# Fitting a nanobody to a bacterial virulence factor domain

A single tryptophan lies in the binding site of this target, a virulence factor domain-containing protein from Alphaproteobacteria. It sits on a strand, just past a short helix carrying a tyrosine and a methionine. The site also takes in neighboring strands, a helix with two acidic side chains, and the loop after that helix.

Target sequence: MAQKIIVYWRDIPAQILVKQGRKSARRELPAMFMEAIDACAMRIGAKDSDAYMAEWRRTDPVSVTDDLETEADAALTDLVSAYPKERLKTLLANGGSEHD

Starting nanobody: QVQLQESGGGLVQPGSSLRLSCAASGFNFSALQMHWVRQAPGKGPEWVSIITGDGSATNYATSVKGRFSISRDNPSKTLYLQMNSLRPEDSAVYYCARLIPILNLSLKFVYSILYRGQGTQVTVSS

Modelled complex:
Amino acid sequence: MAQKIIVYWRDIPAQILVKQGRKSARRELPAMFMEAIDACAMRIGAKDSDAYMAEWRRTDPVSVTDDLETEADAALTDLVSAYPKERLKTLLANGGSEHD
Amino acid sequence: QVQLQESGGGLVQPGSSLRLSCAASGFNFSALQMHWVRQAPGKGPEWVSIITGDGSATNYATSVKGRFSISRDNPSKTLYLQMNSLRPEDSAVYYCARLIPILNLSLKFVYSILYRGQGTQVTVSS
């Protein structure tokens, strides 16, 4: 079994890692996600690089099949579907957080 | 295709100034924060400076604060580094770069250079 990990900055998803030992498959979310992260991080990242880095987080690993590329592609599709532009706009307005 | 091309390096004396330029294409330059990194012979890359996508905020490594100034011109997709009061320890290849944190296989976050150019050499020597 392989392990799937999702990477976020605050509550904005950015990256997918599926790993099995030394093998891995990685996906970046579409460019608009990093653009949203950078817009939110402007106020933090420029003033305090440690504060910017502290907002990067990962999920606990989830067991998936050992077809790493297929699992990474499926996770990317699901994640993009879960974050339509309207949800990203709300996250951007809240400084990268789901809650007010 | 992402392209970054640095220019403006040279051989100068201590106390001199240089202005580096970086021409960018192939990505949404104005939406993204950008970085300068440098690498001296036999050393790993050293982060130098960051600027936000709209240019509203900047930060610098302690070793260059007060001497270097990062700026950008989004209409021309150009990043700049003004280097004043240059010292011999500033000698390095300077790279215009896009850095992002990535999760390594040991599940630790590290900075990774996503894009960079071929670099421009700065040599400060008496």

In the starting model, the binder's CDR1 met the target's acidic E35 and D38, and CDR2 lay against target M42 and A46. CDR3 covered the tryptophan, W56, and the strands beside it. Numbering runs sequentially along each chain and follows no antibody scheme.

All structures and mutation effects here were computed predictions, with nothing measured at the bench. Each design was built from and compared with the parent sequence, meaning the best one up to that point.

## CDR3 around the target's tryptophan

The first design, D54->W + P101->M + I102->T, was predicted to bind far more weakly. In CDR2, D54 had rested on target M42, whereas tryptophan found no lasting partner. In CDR3, M101 kept the backbone hydrogen bond to target Q15 and the packing on M53 and W56, but lost target Y52. Binder position 102 stayed peripheral, and CDR1 lost packing on the acidic helix. No single mutation could be blamed.

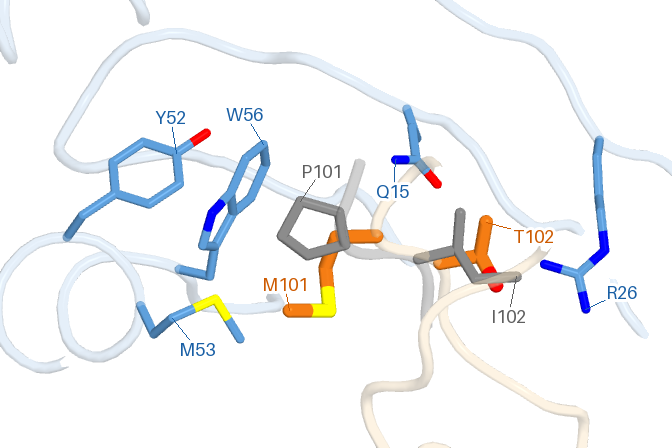
P101->M and I102->T near target Q15, R26, Y52, M53 and W56, with old side chains in gray, new ones in orange and target residues in blue. Here and below, any dashes link polar atoms that lie close in one sampled model; the description keeps to bonds found in a majority of the models.

I102->F on its own was computed to be unfavorable. The isoleucine had only grazed target Q15 and R26, and the larger ring settled against R26. Elsewhere, binder L32 gained contact with target D38 while binder N59 lost its packing on target A46. A new contact at the mutated position did not ensure a better interface overall.

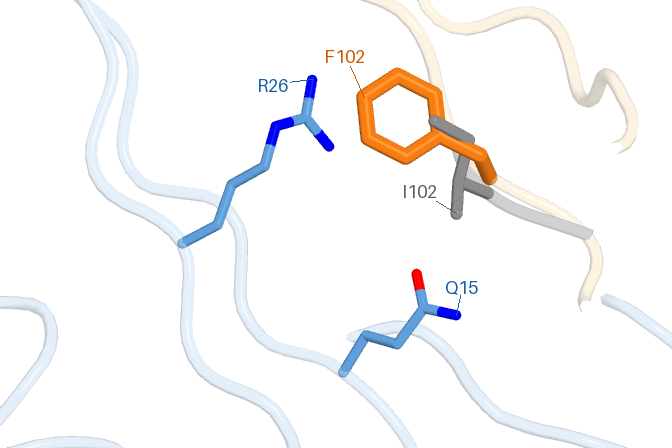
I102->F beside target Q15 and R26.

With F109->W, predicted binding was weaker. Both rings lay against target V7, W56 and R57, but the binder's L107 no longer reached target R58. The bulkier indole may have displaced its CDR3 neighbor without finding new partners of its own.

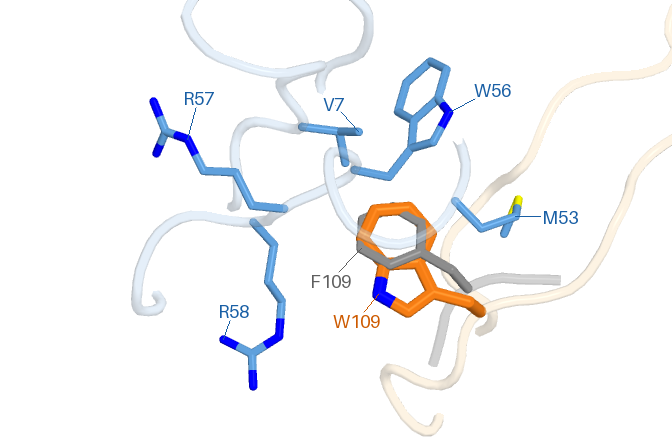
F109->W among target V7, M53, W56, R57 and R58.

## The edge of CDR2 and the target's strands

T58->Y left predicted binding about the same, and the parent sequence was retained. Threonine and tyrosine alike only brushed target A46, so this CDR2 side chain seemed to have little to engage.

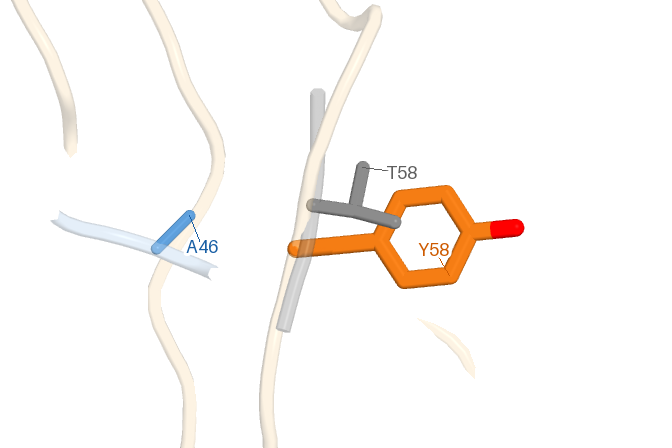
T58->Y next to target A46.

T58->M + L107->W + F109->Y was computed to be strongly unfavorable. In the parent sequence, L107 had lain against target I5, K19 and R58, with binder F109 on the adjoining patch. The mutant could not be placed reliably on the target, so there were no new contacts to explain the result.

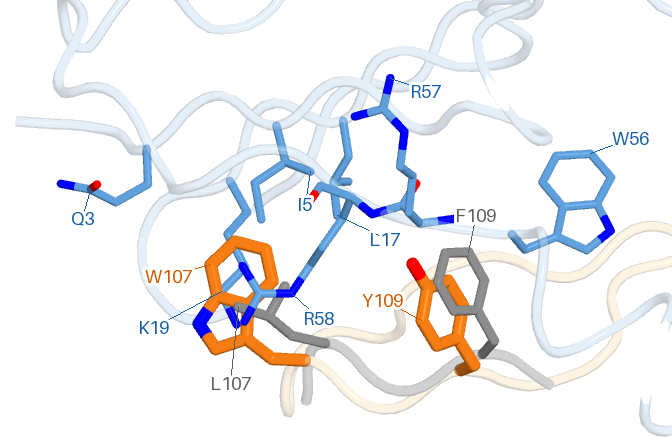
L107->W and F109->Y with target I5, L17, K19, W56, R57 and R58.

Taken alone, F109->Y gave a design predicted to bind more weakly. Tyrosine still packed against target V7 and W56, and it traded packing on R57 for hydrogen bonds to the backbone of target R57 and R58. A hydroxyl must shed water to make such bonds, and they may not have repaid that cost. Binder N59 also lost its packing on target A46.

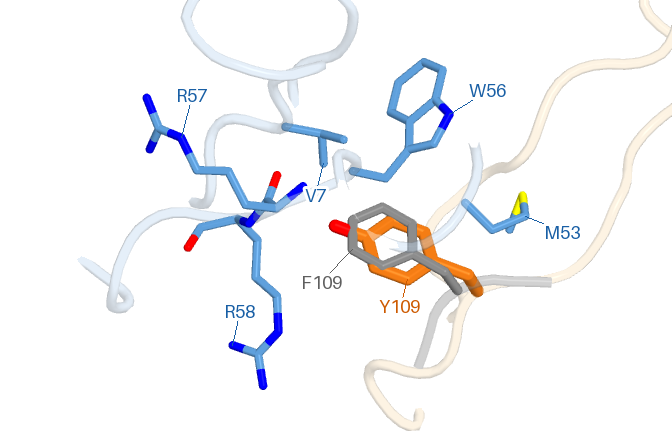
F109->Y among target V7, M53, W56, R57 and R58.

Predicted binding was far weaker for T52->P + L103->E + F109->Y. Binder L103 had covered target I5, V7 and R58 and made a backbone hydrogen bond to R26. Glutamate replaced all this with a salt bridge to target R58. The nanobody shifted, leaving its Y109 on target M53 and its P52 on target M42 and K47. Putting a charge on a hydrophobic patch was a plausible cause, though it was not tested alone.

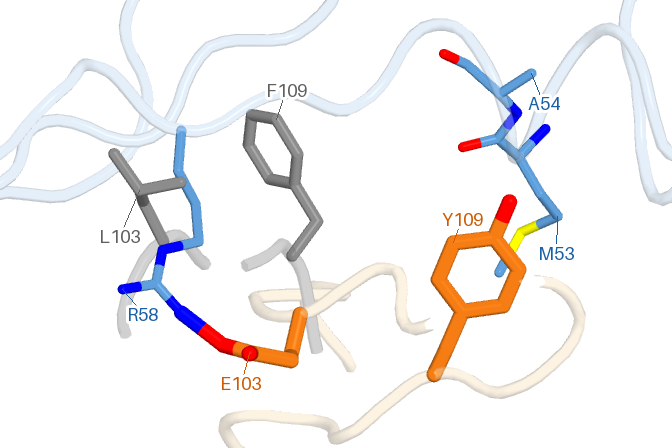
L103->E and F109->Y near target M53, A54 and R58, with the old binder laid onto the new pose.

## The target's helices and the loop between them

N28->P + N59->Y + Y111->I was computed to be unfavorable. In CDR1, proline gave up the asparagine's hydrogen bond and packing with target E35. In CDR2, tyrosine leaned on target K47 but lost the hydrogen bond to the backbone of A46. In CDR3, I111 still touched target M53. The lost polar contacts may have mattered, but their effects could not be separated.

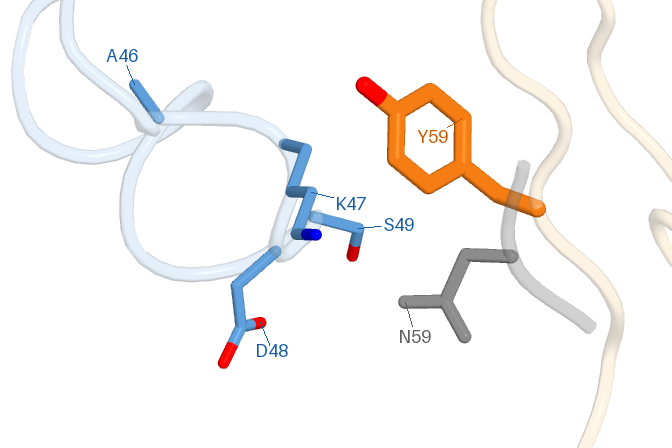
N59->Y beside target A46, K47, D48 and S49.

The Y111->W design was predicted to bind more tightly and became the parent sequence. Tyrosine had touched only target M53, while tryptophan spanned both Y52 and M53. The broader ring probably covered more of the short helix's hydrophobic surface. Unlike the tryptophan tried at binder position 109, this one found an additional partner.

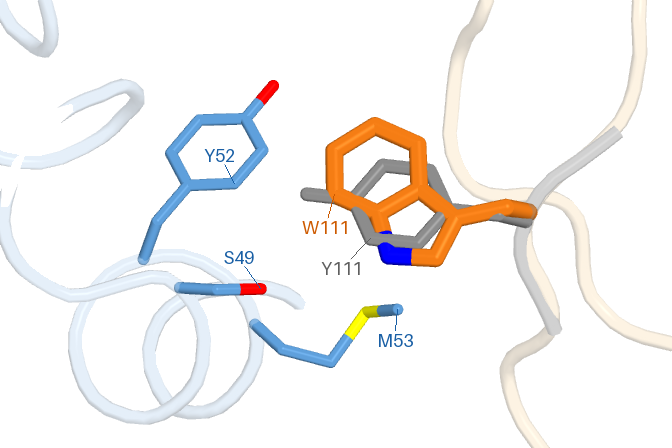
Y111->W with target S49, Y52 and M53.

T52->L, in CDR2, weakened predicted binding. Leucine sat on target M42 as threonine had, and binder Q33 gained a hydrogen bond to target D38. However, the binder's I50 lost target A46 and its L103 lost target I5, suggesting that the extra bulk disturbed the fit elsewhere.

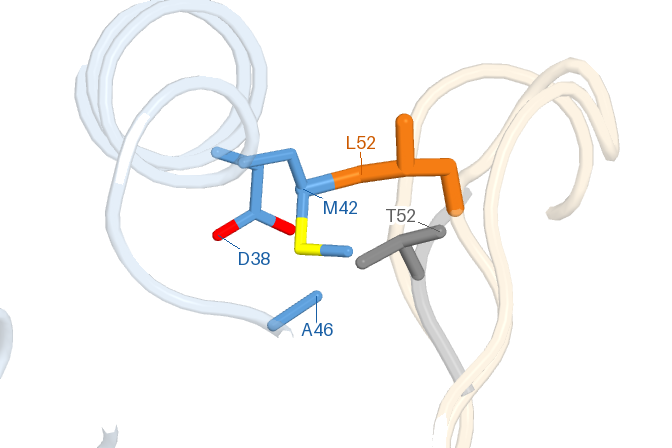
T52->L near target D38, M42 and A46.

N59->L was computed to be unfavorable. Asparagine had both packed against target A46 and hydrogen-bonded to its backbone, while leucine made only glancing contact. The two are similar in size, but leucine's side chain cannot form a hydrogen bond, so this target loop appeared to prefer a polar partner.

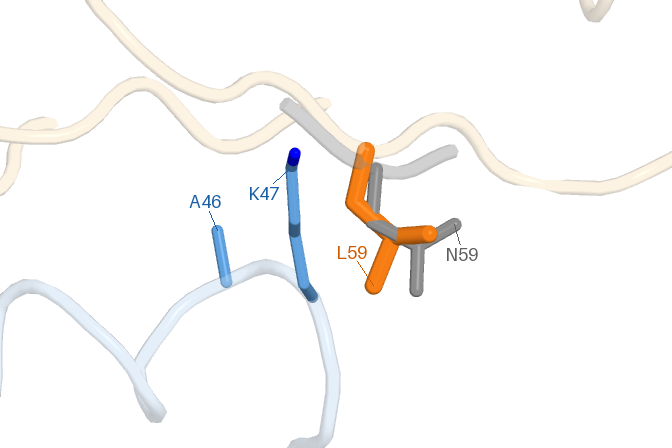
N59->L beside target A46 and K47.

With Q33->A in CDR1, predicted binding was stronger, and the mutation joined W111 in the parent sequence. The hydrogen bond to target D38 survived because it came from the binder's backbone. Packing moved from target D38 to M42, so a small nonpolar side chain may simply have sat more comfortably against this helix.

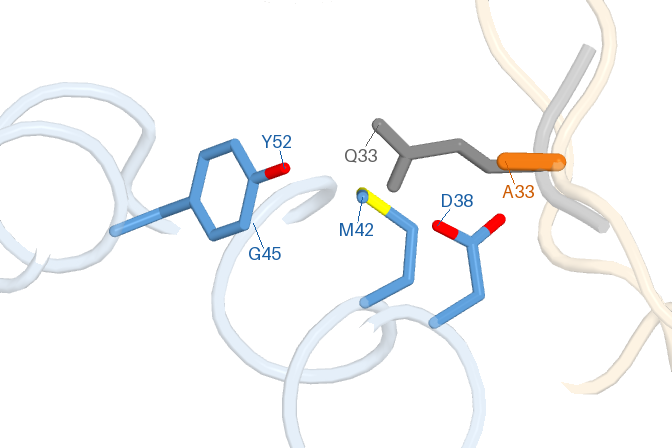
Q33->A with target D38, M42, G45 and Y52.

## Across the three binding loops

I50->L + I102->L + F109->Q was predicted to bind far more weakly. Binder I50 had contacted target M42 and A46, and binder F109 had covered target V7, W56 and R57. No dependable arrangement of the new complex emerged. Replacing the ring with polar glutamine was the most drastic change chemically, but its share of the loss was unknown.

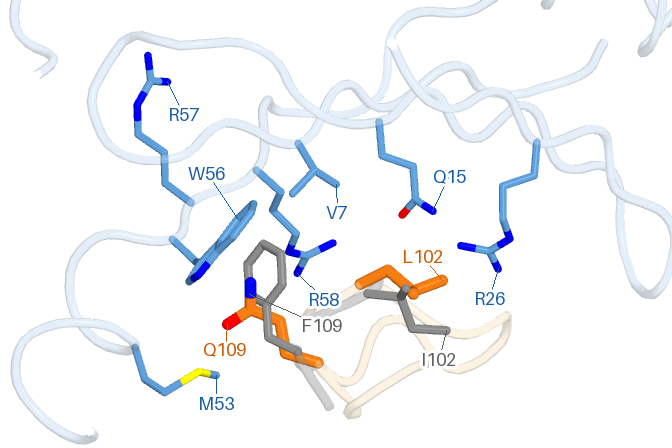
F109->Q and I102->L with target V7, Q15, R26, W56 and R57.

G53->P + A57->S + P101->V was computed to be favorable, and all three mutations passed into the parent sequence. In CDR2, glycine had lacked a stable contact, whereas proline rested on target D38 and M42. Alanine had touched target R43, while serine lay against G45 and A46 and hydrogen-bonded to the A46 backbone. In CDR3, valine kept target Q15, M53 and W56 but lost Y52. The new CDR2 contacts offered a plausible explanation, although no mutation was isolated.

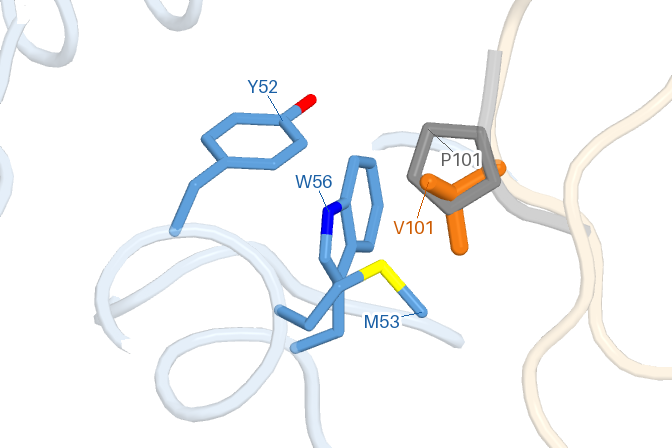
P101->V against target Y52, M53 and W56.

Predicted binding became much weaker with S57->D + L103->E + N104->D. Two salt bridges appeared, from binder D57 to target K47 and from binder E103 to target R58. Yet the leucine's packing on target I5, V7 and L17 vanished, and D104 lost the asparagine's faint contact with the target. As in the earlier design containing E103, charge pairing apparently failed to make up for lost hydrophobic packing.

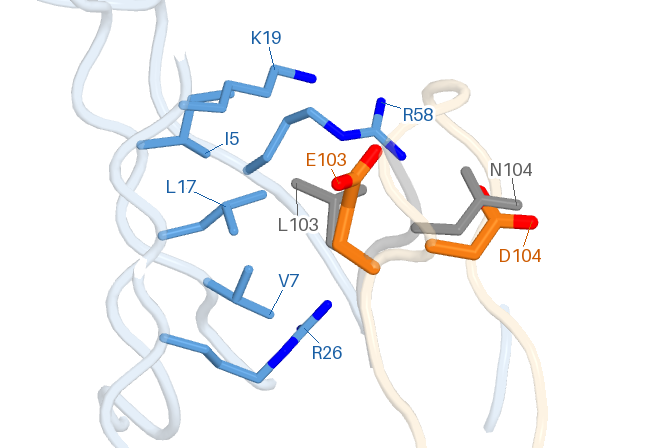
L103->E and N104->D among target I5, V7, L17, K19, R26 and R58.

A31->G + A33->E + I102->V was computed to be highly unfavorable. Glycine lost the alanine's contact with target E35, and binder E33 lost the backbone hydrogen bond to target D38. Binder V102 remained at the margin. Repulsion between the new glutamate and the acidic helix could have contributed, as could the flexibility of glycine.

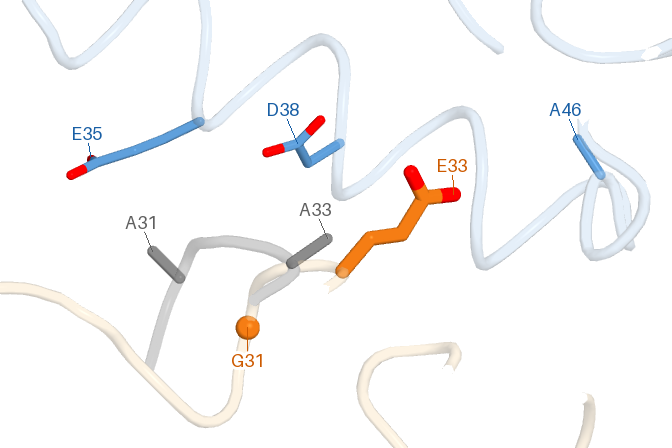
A31->G and A33->E near target E35, D38 and A46.

## CDR3 along the strands and short helix

L107->Y made no appreciable difference to predicted binding and was not carried forward. Tyrosine preserved the leucine's contacts with target I5, K19 and R58 and also reached P61. There seemed to be room for a ring here, but little to gain from it.

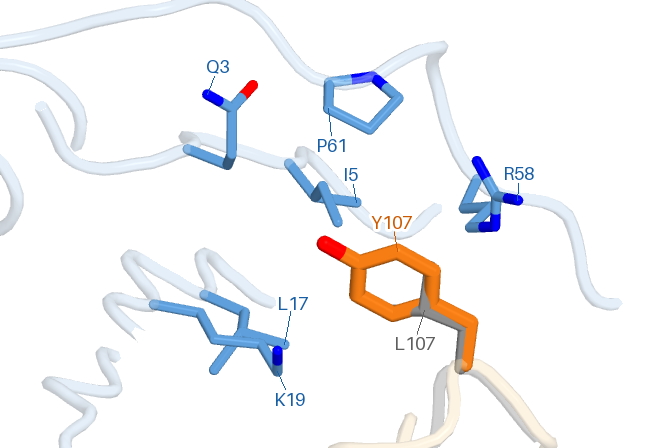
L107->Y with target I5, K19, R58 and P61.

The V101->T design was predicted to bind far more weakly. The contacts did not explain this, since threonine kept the backbone hydrogen bond to target Q15 and the packing on M53 and W56. The two side chains have nearly the same shape, so one possible cause was the cost of burying a hydroxyl against nonpolar groups.

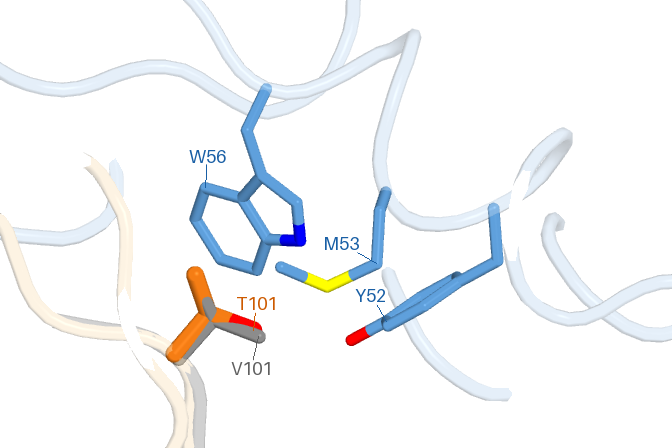
V101->T against target Y52, M53 and W56.

## The whole interface

The best design overall carried Q33->A + G53->P + A57->S + P101->V + Y111->W. It was predicted to bind far more tightly than the starting nanobody, and its interface was modelled with confidence.

Final sequence: QVQLQESGGGLVQPGSSLRLSCAASGFNFSALAMHWVRQAPGKGPEWVSIITPDGSSTNYATSVKGRFSISRDNPSKTLYLQMNSLRPEDSAVYYCARLIVILNLSLKFVWSILYRGQGTQVTVSS

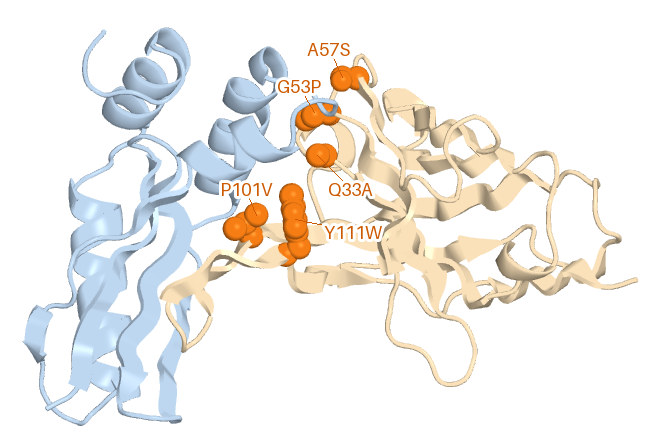
The final complex, with the target in pale blue, the binder in pale orange and side chains that differ from the start as orange spheres.

Against this target, the predictions favored a hydrophobic CDR3. That meant valine or proline at binder position 101 against target M53 and W56, leucine at 103 on target I5, V7 and L17, and tryptophan at 111 across target Y52 and M53. Phenylalanine was preferred to both tyrosine and tryptophan at binder position 109, while 107 accepted leucine or tyrosine.

Along the acidic helix and its loop, the predictions favored compact side chains and hydrogen bonds. Alanine suited binder position 33, and asparagine at 59 bonded to the backbone of target A46. Binder P53 and S57 were favored as part of a group with V101. The binder's N28 kept its hydrogen bond to target E35, and R98, which was never mutated, kept its salt bridge to target D38.

The predictions argued against a hydroxyl at binder position 101 or 109 and against extra bulk at 52 or 102. On the evidence of combined mutations only, they also disfavored acidic side chains facing the target's acidic helix or its hydrophobic strand patch, even where a new salt bridge could form.